The starting design is a 117-residue nanobody that sits against bacterial peptide deformylase, the enzyme that removes the formyl group from newly made proteins. All structures and binding effects here are computed, and none has been tested experimentally.

Target sequence: MLMIHPIKTYPDRVLREKAKEVPRVTDEINRLCKDMIETMCAANGVGLAANQIGLSLRIITLETGSEKASSPLAVVNPEIVRLEGEEAGEEGCLSIPGFYEAVKRAQRVVLRGIDIEGKELRIECTGLLARACQHEVDHLNGILFVDHLSPVKKQLFKREYAKEKK

Starting design: EVQLVESGGGLVQPGGSLRLSCAASGGTSSIYEMGWFRQAPGKEREFVAAIRLSDGKAAYADSVKGRFTISADNSKNTAYLQMNSLKPEDTAVYYCAKMWGQYVDDWGQGTLVTVSS

The two are predicted to dock like this:
Amino acid sequence: MLMIHPIKTYPDRVLREKAKEVPRVTDEINRLCKDMIETMCAANGVGLAANQIGLSLRIITLETGSEKASSPLAVVNPEIVRLEGEEAGEEGCLSIPGFYEAVKRAQRVVLRGIDIEGKELRIECTGLLARACQHEVDHLNGILFVDHLSPVKKQLFKREYAKEKK
Amino acid sequence: EVQLVESGGGLVQPGGSLRLSCAASGGTSSIYEMGWFRQAPGKEREFVAAIRLSDGKAAYADSVKGRFTISADNSKNTAYLQMNSLKPEDTAVYYCAKMWGQYVDDWGQGTLVTVSS
Repeated sequence: MLMIHPIKTYPDRVLREKAKEVPRVTDEINRLCKDMIETMCAANGVGLAANQIGLSLRIITLETGSEKASSPLAVVNPEIVRLEGEEAGEEGCLSIPGFYEAVKRAQRVVLRGIDIEGKELRIECTGLLARACQHEVDHLNGILFVDHLSPVKKQLFKREYAKEKK
Repeated sequence: EVQLVESGGGLVQPGGSLRLSCAASGGTSSIYEMGWFRQAPGKEREFVAAIRLSDGKAAYADSVKGRFTISADNSKNTAYLQMNSLKPEDTAVYYCAKMWGQYVDDWGQGTLVTVSS
């Protein structure tokens, strides 16, 4: 039975934790990956990291399909092994609702990891998928997209976002 | 490349209403999510509302909940923003956006909404 997990929001401590490697894809890890896909899709997201559901494990999920055909994927122990180019683009985050800002990311990345069957996977990502890969891997290192903002914008975010959330 | 054209902006008194439209044209794929952002003078652009076209699921910024309603007509690739109980603080240029999850894909050119007596 698949479960929808509550999404943790800024400034929850778990969002700042460095996620632990998963030694192997057990049946429990496989089920968690499927739960994460369901959680991401229910939230209308195209990327999610386990930290965002309160679990400090190196697992991300990504929508890899087209606008017409959803194809979500879970990646265990993801690693970006190649970065090319640079492009600024507006990002939001399911853990920082309502806030969007431009962030520079590589235009192309190569992502490696383990799939839910325990097999090695390698995908070449461009455009929005490349941006999502970098965003989600950052989560596993306790990095939020707002950390990439200028120091002035970071300070304004911390002050104004916390005030609105109370 | 998708072209987003906003319309419906204008001058309105506090407490009044406006309906914004955003028509999407061009490109080869259907639109899966459309949204509205706004930028007031001297401020950064902020999220207002978004709607997923497949099922009509909407999300709103806290500052507009209960006053603004987003809707869509998939057959026309058009999103609408009904703005009620308008306040001077709602004065801004409103931008339509084509979105995919947490990311903005394309922006419109904007339509000005002025709320003043």

Numbering runs sequentially along each chain and follows no antibody scheme. The binder's third loop, CDR3, makes most of the contacts, reaching the target around Val46, Gly92 and Leu128. CDR1 and CDR2 meet target Asn44, while the binder's framework residues Phe37 and Phe47 rest against target Tyr100. Each trial mutates the working design, meaning the best one so far.

The first trial is Gln102Gly. The binder's glutamine lies against target Gly45, Gly92, Cys93 and Leu94, hydrogen-bonds to the backbone of Val46 and Gly47, and shares a backbone-to-backbone bond with Gly92. Versus the working design, the mutant is predicted to bind far worse. No reliable pose emerges, plausibly because glycine has no side chain to hold the target's loops. The glutamine stays.

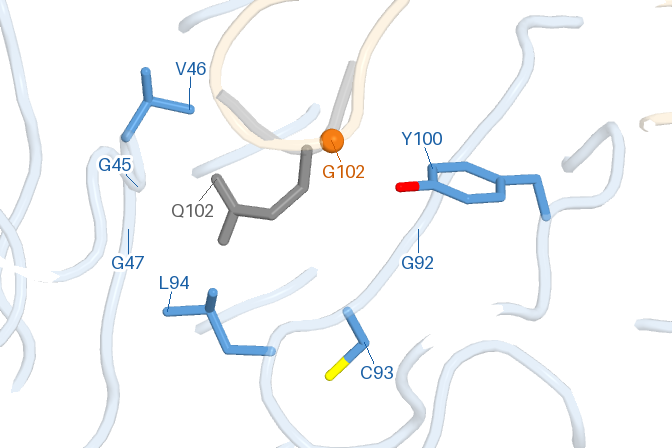
Gln102Gly near target Val46, Gly47 and Gly92, with the old side chain in gray, the new residue in orange and the target in blue. Only one of the repeated predictions is pictured each time, with dashes for its possible hydrogen bonds; the text goes by what most predictions agree on, which may be fewer bonds.

Next comes Glu33Asn + Met99Tyr. Binder Glu33 hydrogen-bonds to target Asn44, and binder Met99 leans on target Tyr100. Introducing the pair sharply decreases predicted affinity, and it is dropped. The binder's placement becomes uncertain. A rigid ring may fit poorly where flexible methionine sat, but the two effects cannot be separated.

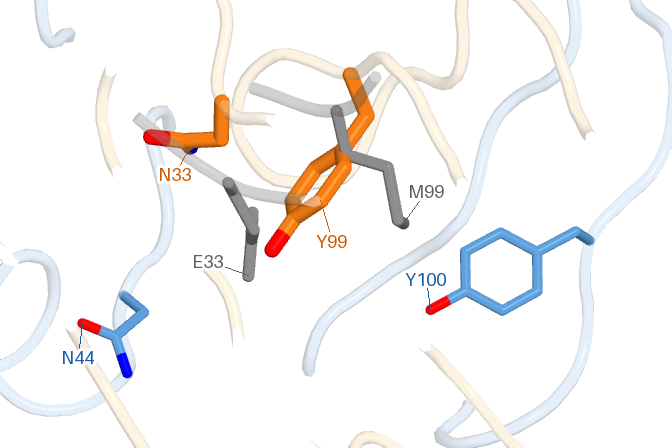
Glu33Asn + Met99Tyr with target Asn44 and Tyr100.

Tyr32Thr + Tyr103Ala replaces two binder tyrosines: the first touches target Glu67, the second target Val46, Glu91, Arg131 and Ala132. Modelling suggests much poorer binding, so neither mutation is kept. There is no dependable pose to inspect. Losing the broad contact of binder Tyr103 is a likely cause, though this trial does not isolate it.

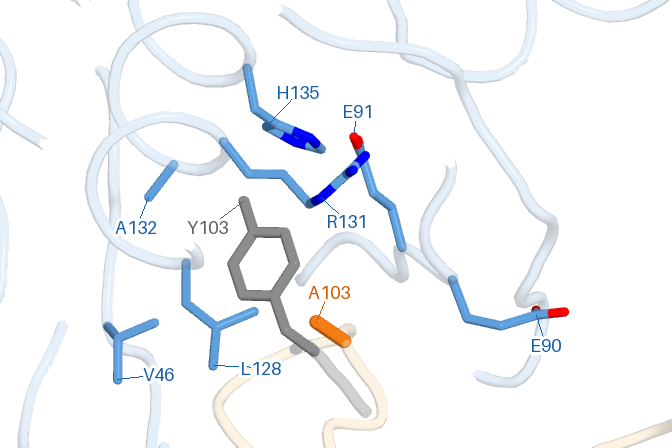
Tyr103Ala, laid onto the earlier design's pose, near target Val46, Glu91, Arg131 and Ala132.

Glu33Ile changes only the CDR1 glutamate that hydrogen-bonds to target Asn44. For predicted binding, the mutation is beneficial, and it enters the working design. Isoleucine merely grazes Asn44, while binder Arg45 gains a salt bridge to target Glu90. The old hydrogen bond seems dispensable, perhaps because it did not repay the cost of drawing a charged group partly out of water.

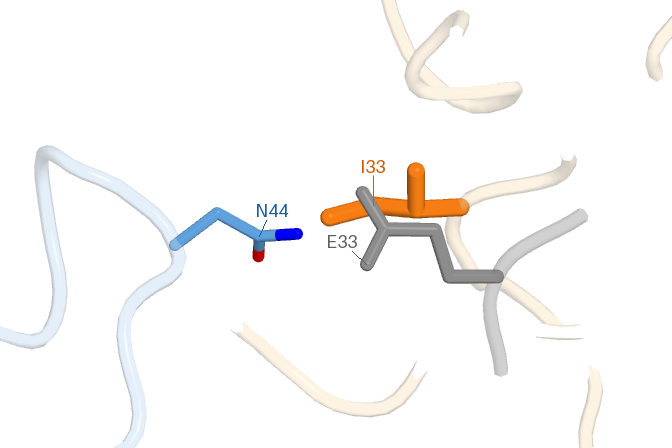
Glu33Ile beside target Asn44.

Trp100Tyr alters a CDR3 residue that now spans target Val46, Glu63, Ser66, Glu67 and Leu128. The prediction is a worse binder, and tryptophan is retained. Tyrosine reaches only Val46 and Leu128. Binder Val104 gains contact with target Glu90, but binder Lys98 loses its salt bridge to target Glu67, and binder Tyr103 leaves target Leu128. The smaller ring apparently covers too little of this surface.

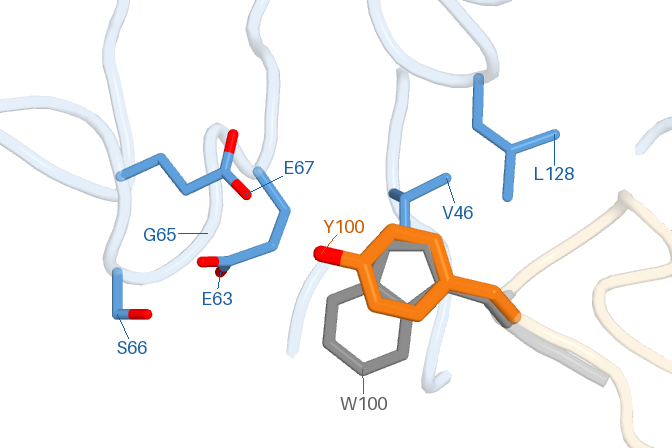
Trp100Tyr among target Val46, Glu63, Ser66, Glu67 and Leu128.

Gly101His adds a side chain where the binder only brushes target Asn44, Gly45 and Val46. Compared with the working design, it is expected to bind much worse, and is set aside. The model cannot place it with confidence. There may be no room for a ring, or the loop may need glycine's unusual backbone freedom.

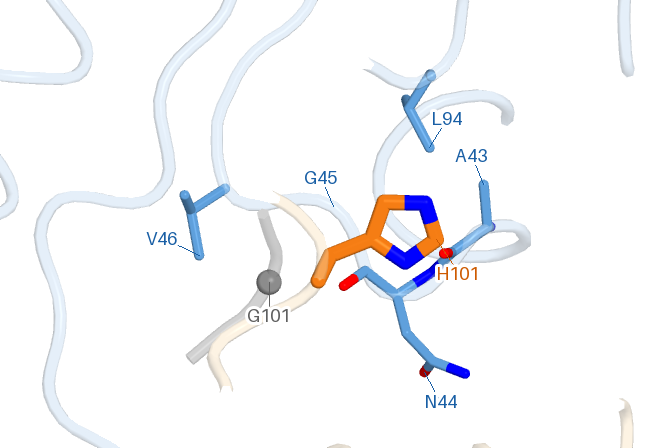
Gly101His near target Asn44, Gly45 and Val46.

Gln102Leu puts a hydrocarbon of similar size in place of the glutamine that bonds to the backbone of target Val46, Gly47 and Gly92. Introducing it greatly lowers predicted affinity, so it is discarded. No convincing complex forms in the model. Leucine's side chain cannot hydrogen-bond, which suggests that filling the space is not enough.

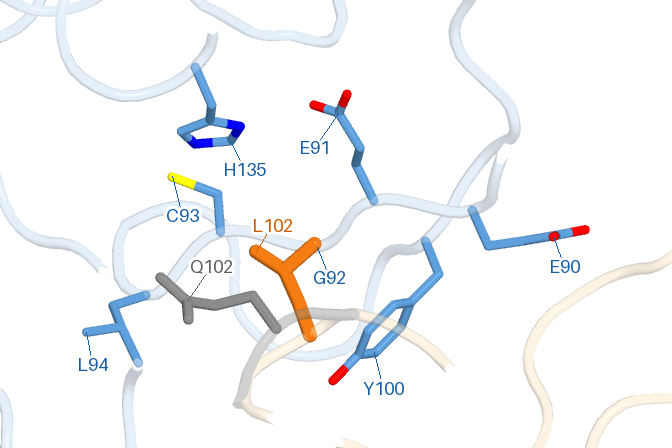
Gln102Leu, overlaid on the earlier design's pose, near target Gly92, Cys93 and Leu94.

Gln102Val tries a shorter, branched residue against those same target loops. The calculation points to far poorer binding, and glutamine remains. Valine keeps the backbone bond to target Gly92 and touches Gly92 and Tyr100, but the bonds to Val46 and Gly47 vanish. So do the salt bridges from binder Arg45 and Lys98 to target Glu90 and Glu67. The backbone bond alone appears insufficient to anchor the loop well.

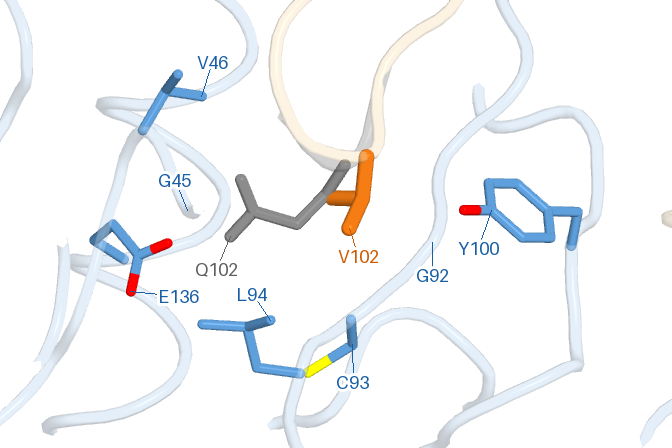
Gln102Val with target Val46, Gly92 and Tyr100.

Trp100Leu exchanges the binder ring stretching from target Val46 and Leu128 to Glu67 for a smaller aliphatic group. For computed binding this is very harmful, and it is not adopted. The pose is unresolved. Together with the tyrosine result, this suggests that the site favors tryptophan's broad, flat face over hydrophobicity alone.

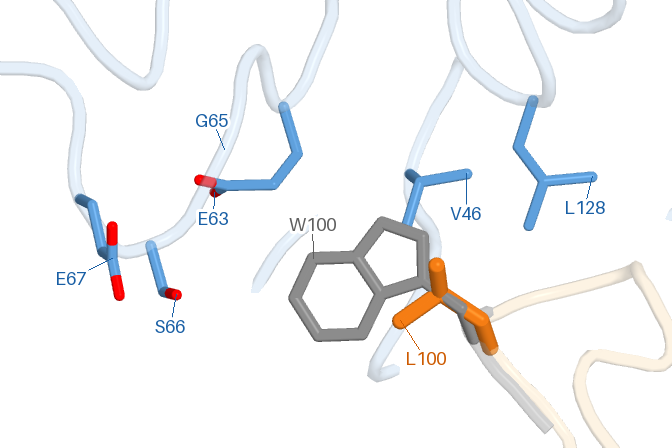
Trp100Leu among target Val46, Glu63, Glu67 and Leu128.

Gly101Asn returns to the binder glycine that skims target Asn44 through Val46. It is predicted to make a far worse binder, so glycine stays. No trustworthy placement results. Asparagine is smaller than histidine and often tolerates glycine-like backbone angles, so tight space becomes the more appealing explanation, though it is unproven.

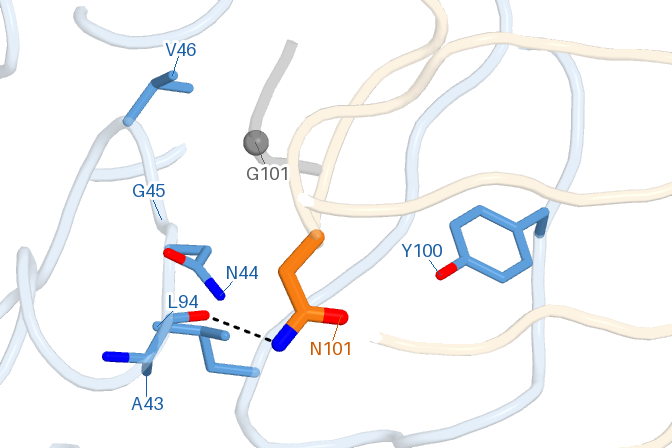
Gly101Asn near target Asn44, Gly45, Val46 and Leu94.

Gln102Asp offers a short, acidic side chain in place of the amide bonded to target Val46 and Gly47. Against the working design, it is modelled as binding far worse and is rejected. Its contacts cannot be read reliably. Aspartate has less reach and, when charged, no side-chain hydrogen to donate. Every replacement tried here fits a need for both glutamine's length and its neutral amide.

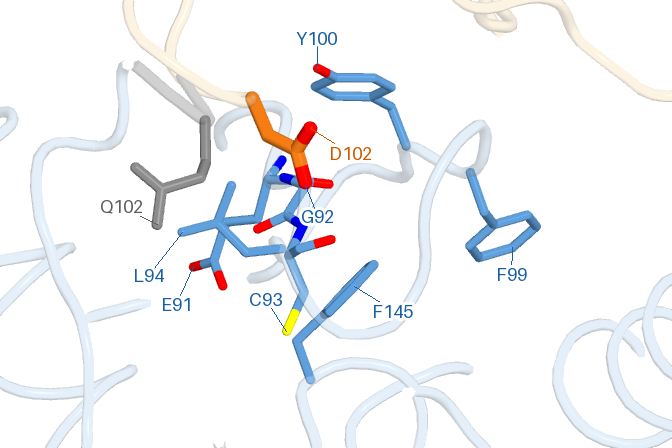
Gln102Asp, laid onto the earlier design's pose, near target Glu91, Gly92, Cys93 and Leu94.

Asp105Gly removes a binder side chain that rests on target Leu128. Introducing it leaves predicted affinity about unchanged, and the working design keeps aspartate. Glycine hardly reaches Leu128. Binder Tyr103 trades target Leu128 for His135, and binder Val104 picks up target Glu90. These shifts may offset one another, or the aspartate may simply contribute little.

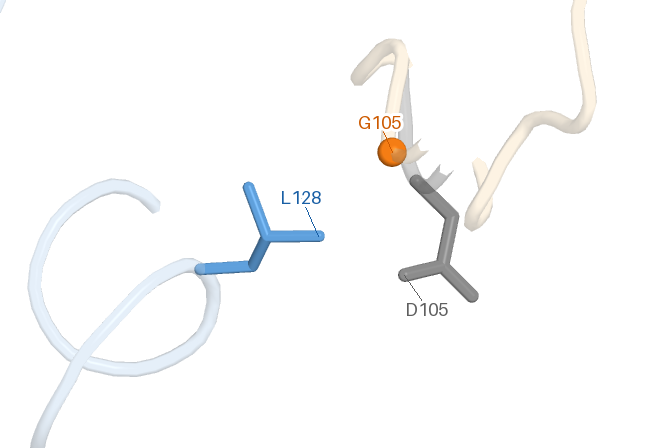
Asp105Gly beside target Leu128.

In Lys98Tyr + Tyr103His, the outgoing lysine forms a salt bridge with target Glu67, and the outgoing tyrosine nestles among target Val46, Glu91, Leu128, Arg131 and Ala132. Modelling suggests much weaker binding, and both mutations are left behind. The binder finds no well-defined position. The lost charge pair, the smaller and more polar ring at position 103, or both could be responsible.

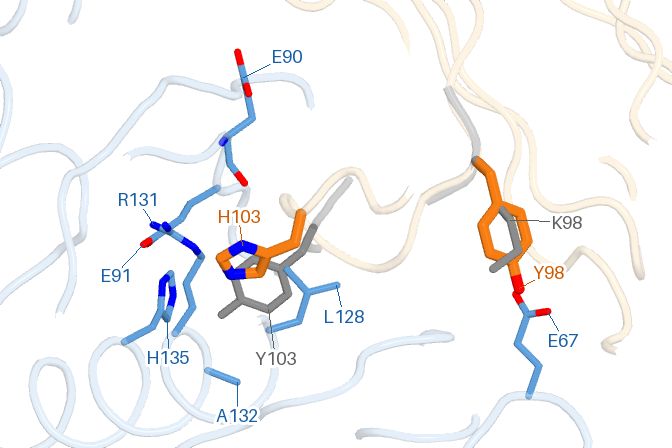
Lys98Tyr + Tyr103His, overlaid on the earlier design's pose, with target Glu67, Glu91, Leu128 and Arg131.

Ser30Ile + Gln102Gly changes a binder serine with no consistent target contact, along with the glutamine that bonds to target Val46, Gly47 and Gly92. The combination is severely harmful to predicted binding and is not carried forward. Again the pose is uncertain. Gln102Gly did similar damage alone in the starting design, so it probably suffices as an explanation, and little is learned about Ser30Ile.

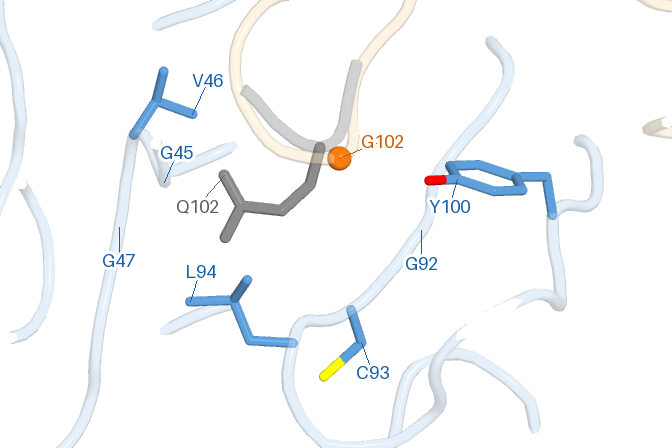
Gln102Gly among target Gly45, Val46, Gly47 and Gly92.

Arg52Ile replaces a CDR2 arginine lying against target Asn44. The prediction is a better binder, and this becomes the working design. Isoleucine keeps the Asn44 contact, while binder Glu44 gains contact with target Lys153 and binder Gln102 with target Gly45. As at position 33, a compact nonpolar group may be cheaper to hold against this loop than a flexible, charged one.

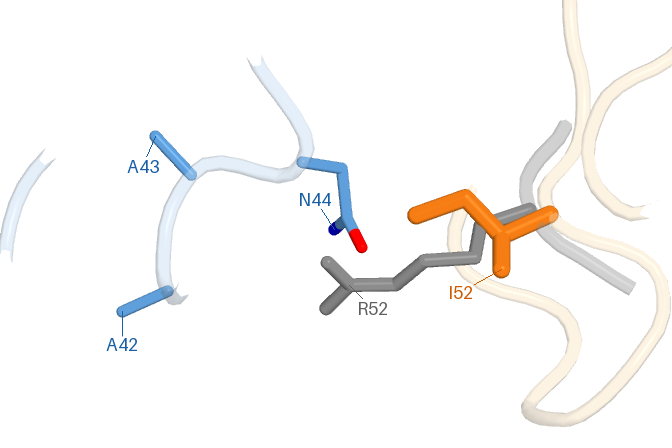
Arg52Ile beside target Ala42, Ala43 and Asn44.

Tyr32Leu + Ala59Asn changes the binder tyrosine touching target Glu67 and a CDR2 alanine with no lasting target contact. Versus the working design, the pair is predicted to bind better, and both are kept. Leucine still meets Glu67, and asparagine lightly brushes target Gly98. These small contact changes do not explain the gain, and neither mutation can be credited alone.

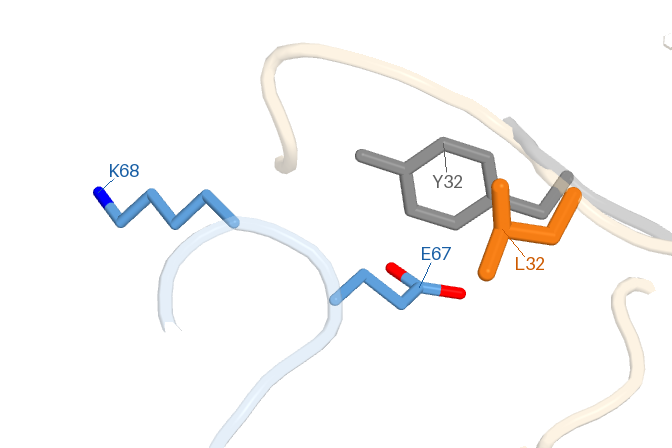
Tyr32Leu beside target Glu67 and Lys68.

The best design overall carries Tyr32Leu + Glu33Ile + Arg52Ile + Ala59Asn. It is predicted to bind far better than the starting design, with a confidently modelled interface.

Final design: EVQLVESGGGLVQPGGSLRLSCAASGGTSSILIMGWFRQAPGKEREFVAAIILSDGKANYADSVKGRFTISADNSKNTAYLQMNSLKPEDTAVYYCAKMWGQYVDDWGQGTLVTVSS

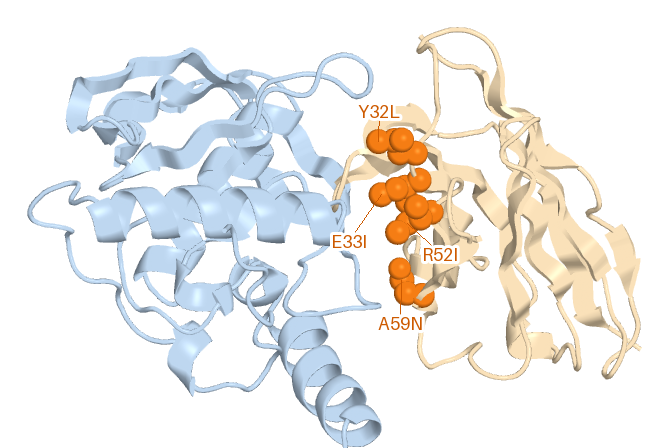
The whole final complex, with the target in pale blue, the binder in pale orange and the side chains that differ from the start as orange spheres.

The predictions favor a binder that preserves the core of CDR3: a broad tryptophan at 100 over target Val46 and Leu128, glycine at 101, and glutamine at 102 to hydrogen-bond with the target backbone. They also support keeping binder Tyr103 against the target helix at Arg131, binder Lys98 opposite target Glu67, and binder Met99 on target Tyr100, although these were changed only in pairs. The binder's framework adds aromatic contacts from Phe37, Phe47 and Trp107 and salt bridges from Glu44 and Arg45, none tested by mutation.

The predicted gains lie in CDR1 and CDR2. Near target Asn44, isoleucine is favored over the original charged residues at binder positions 33 and 52, and binder Leu32 and Asn59 are favored together. Binder position 105 tolerates losing its side chain. The changes to avoid are shrinking the binder's Trp100, adding bulk at Gly101, and giving up the amide of Gln102.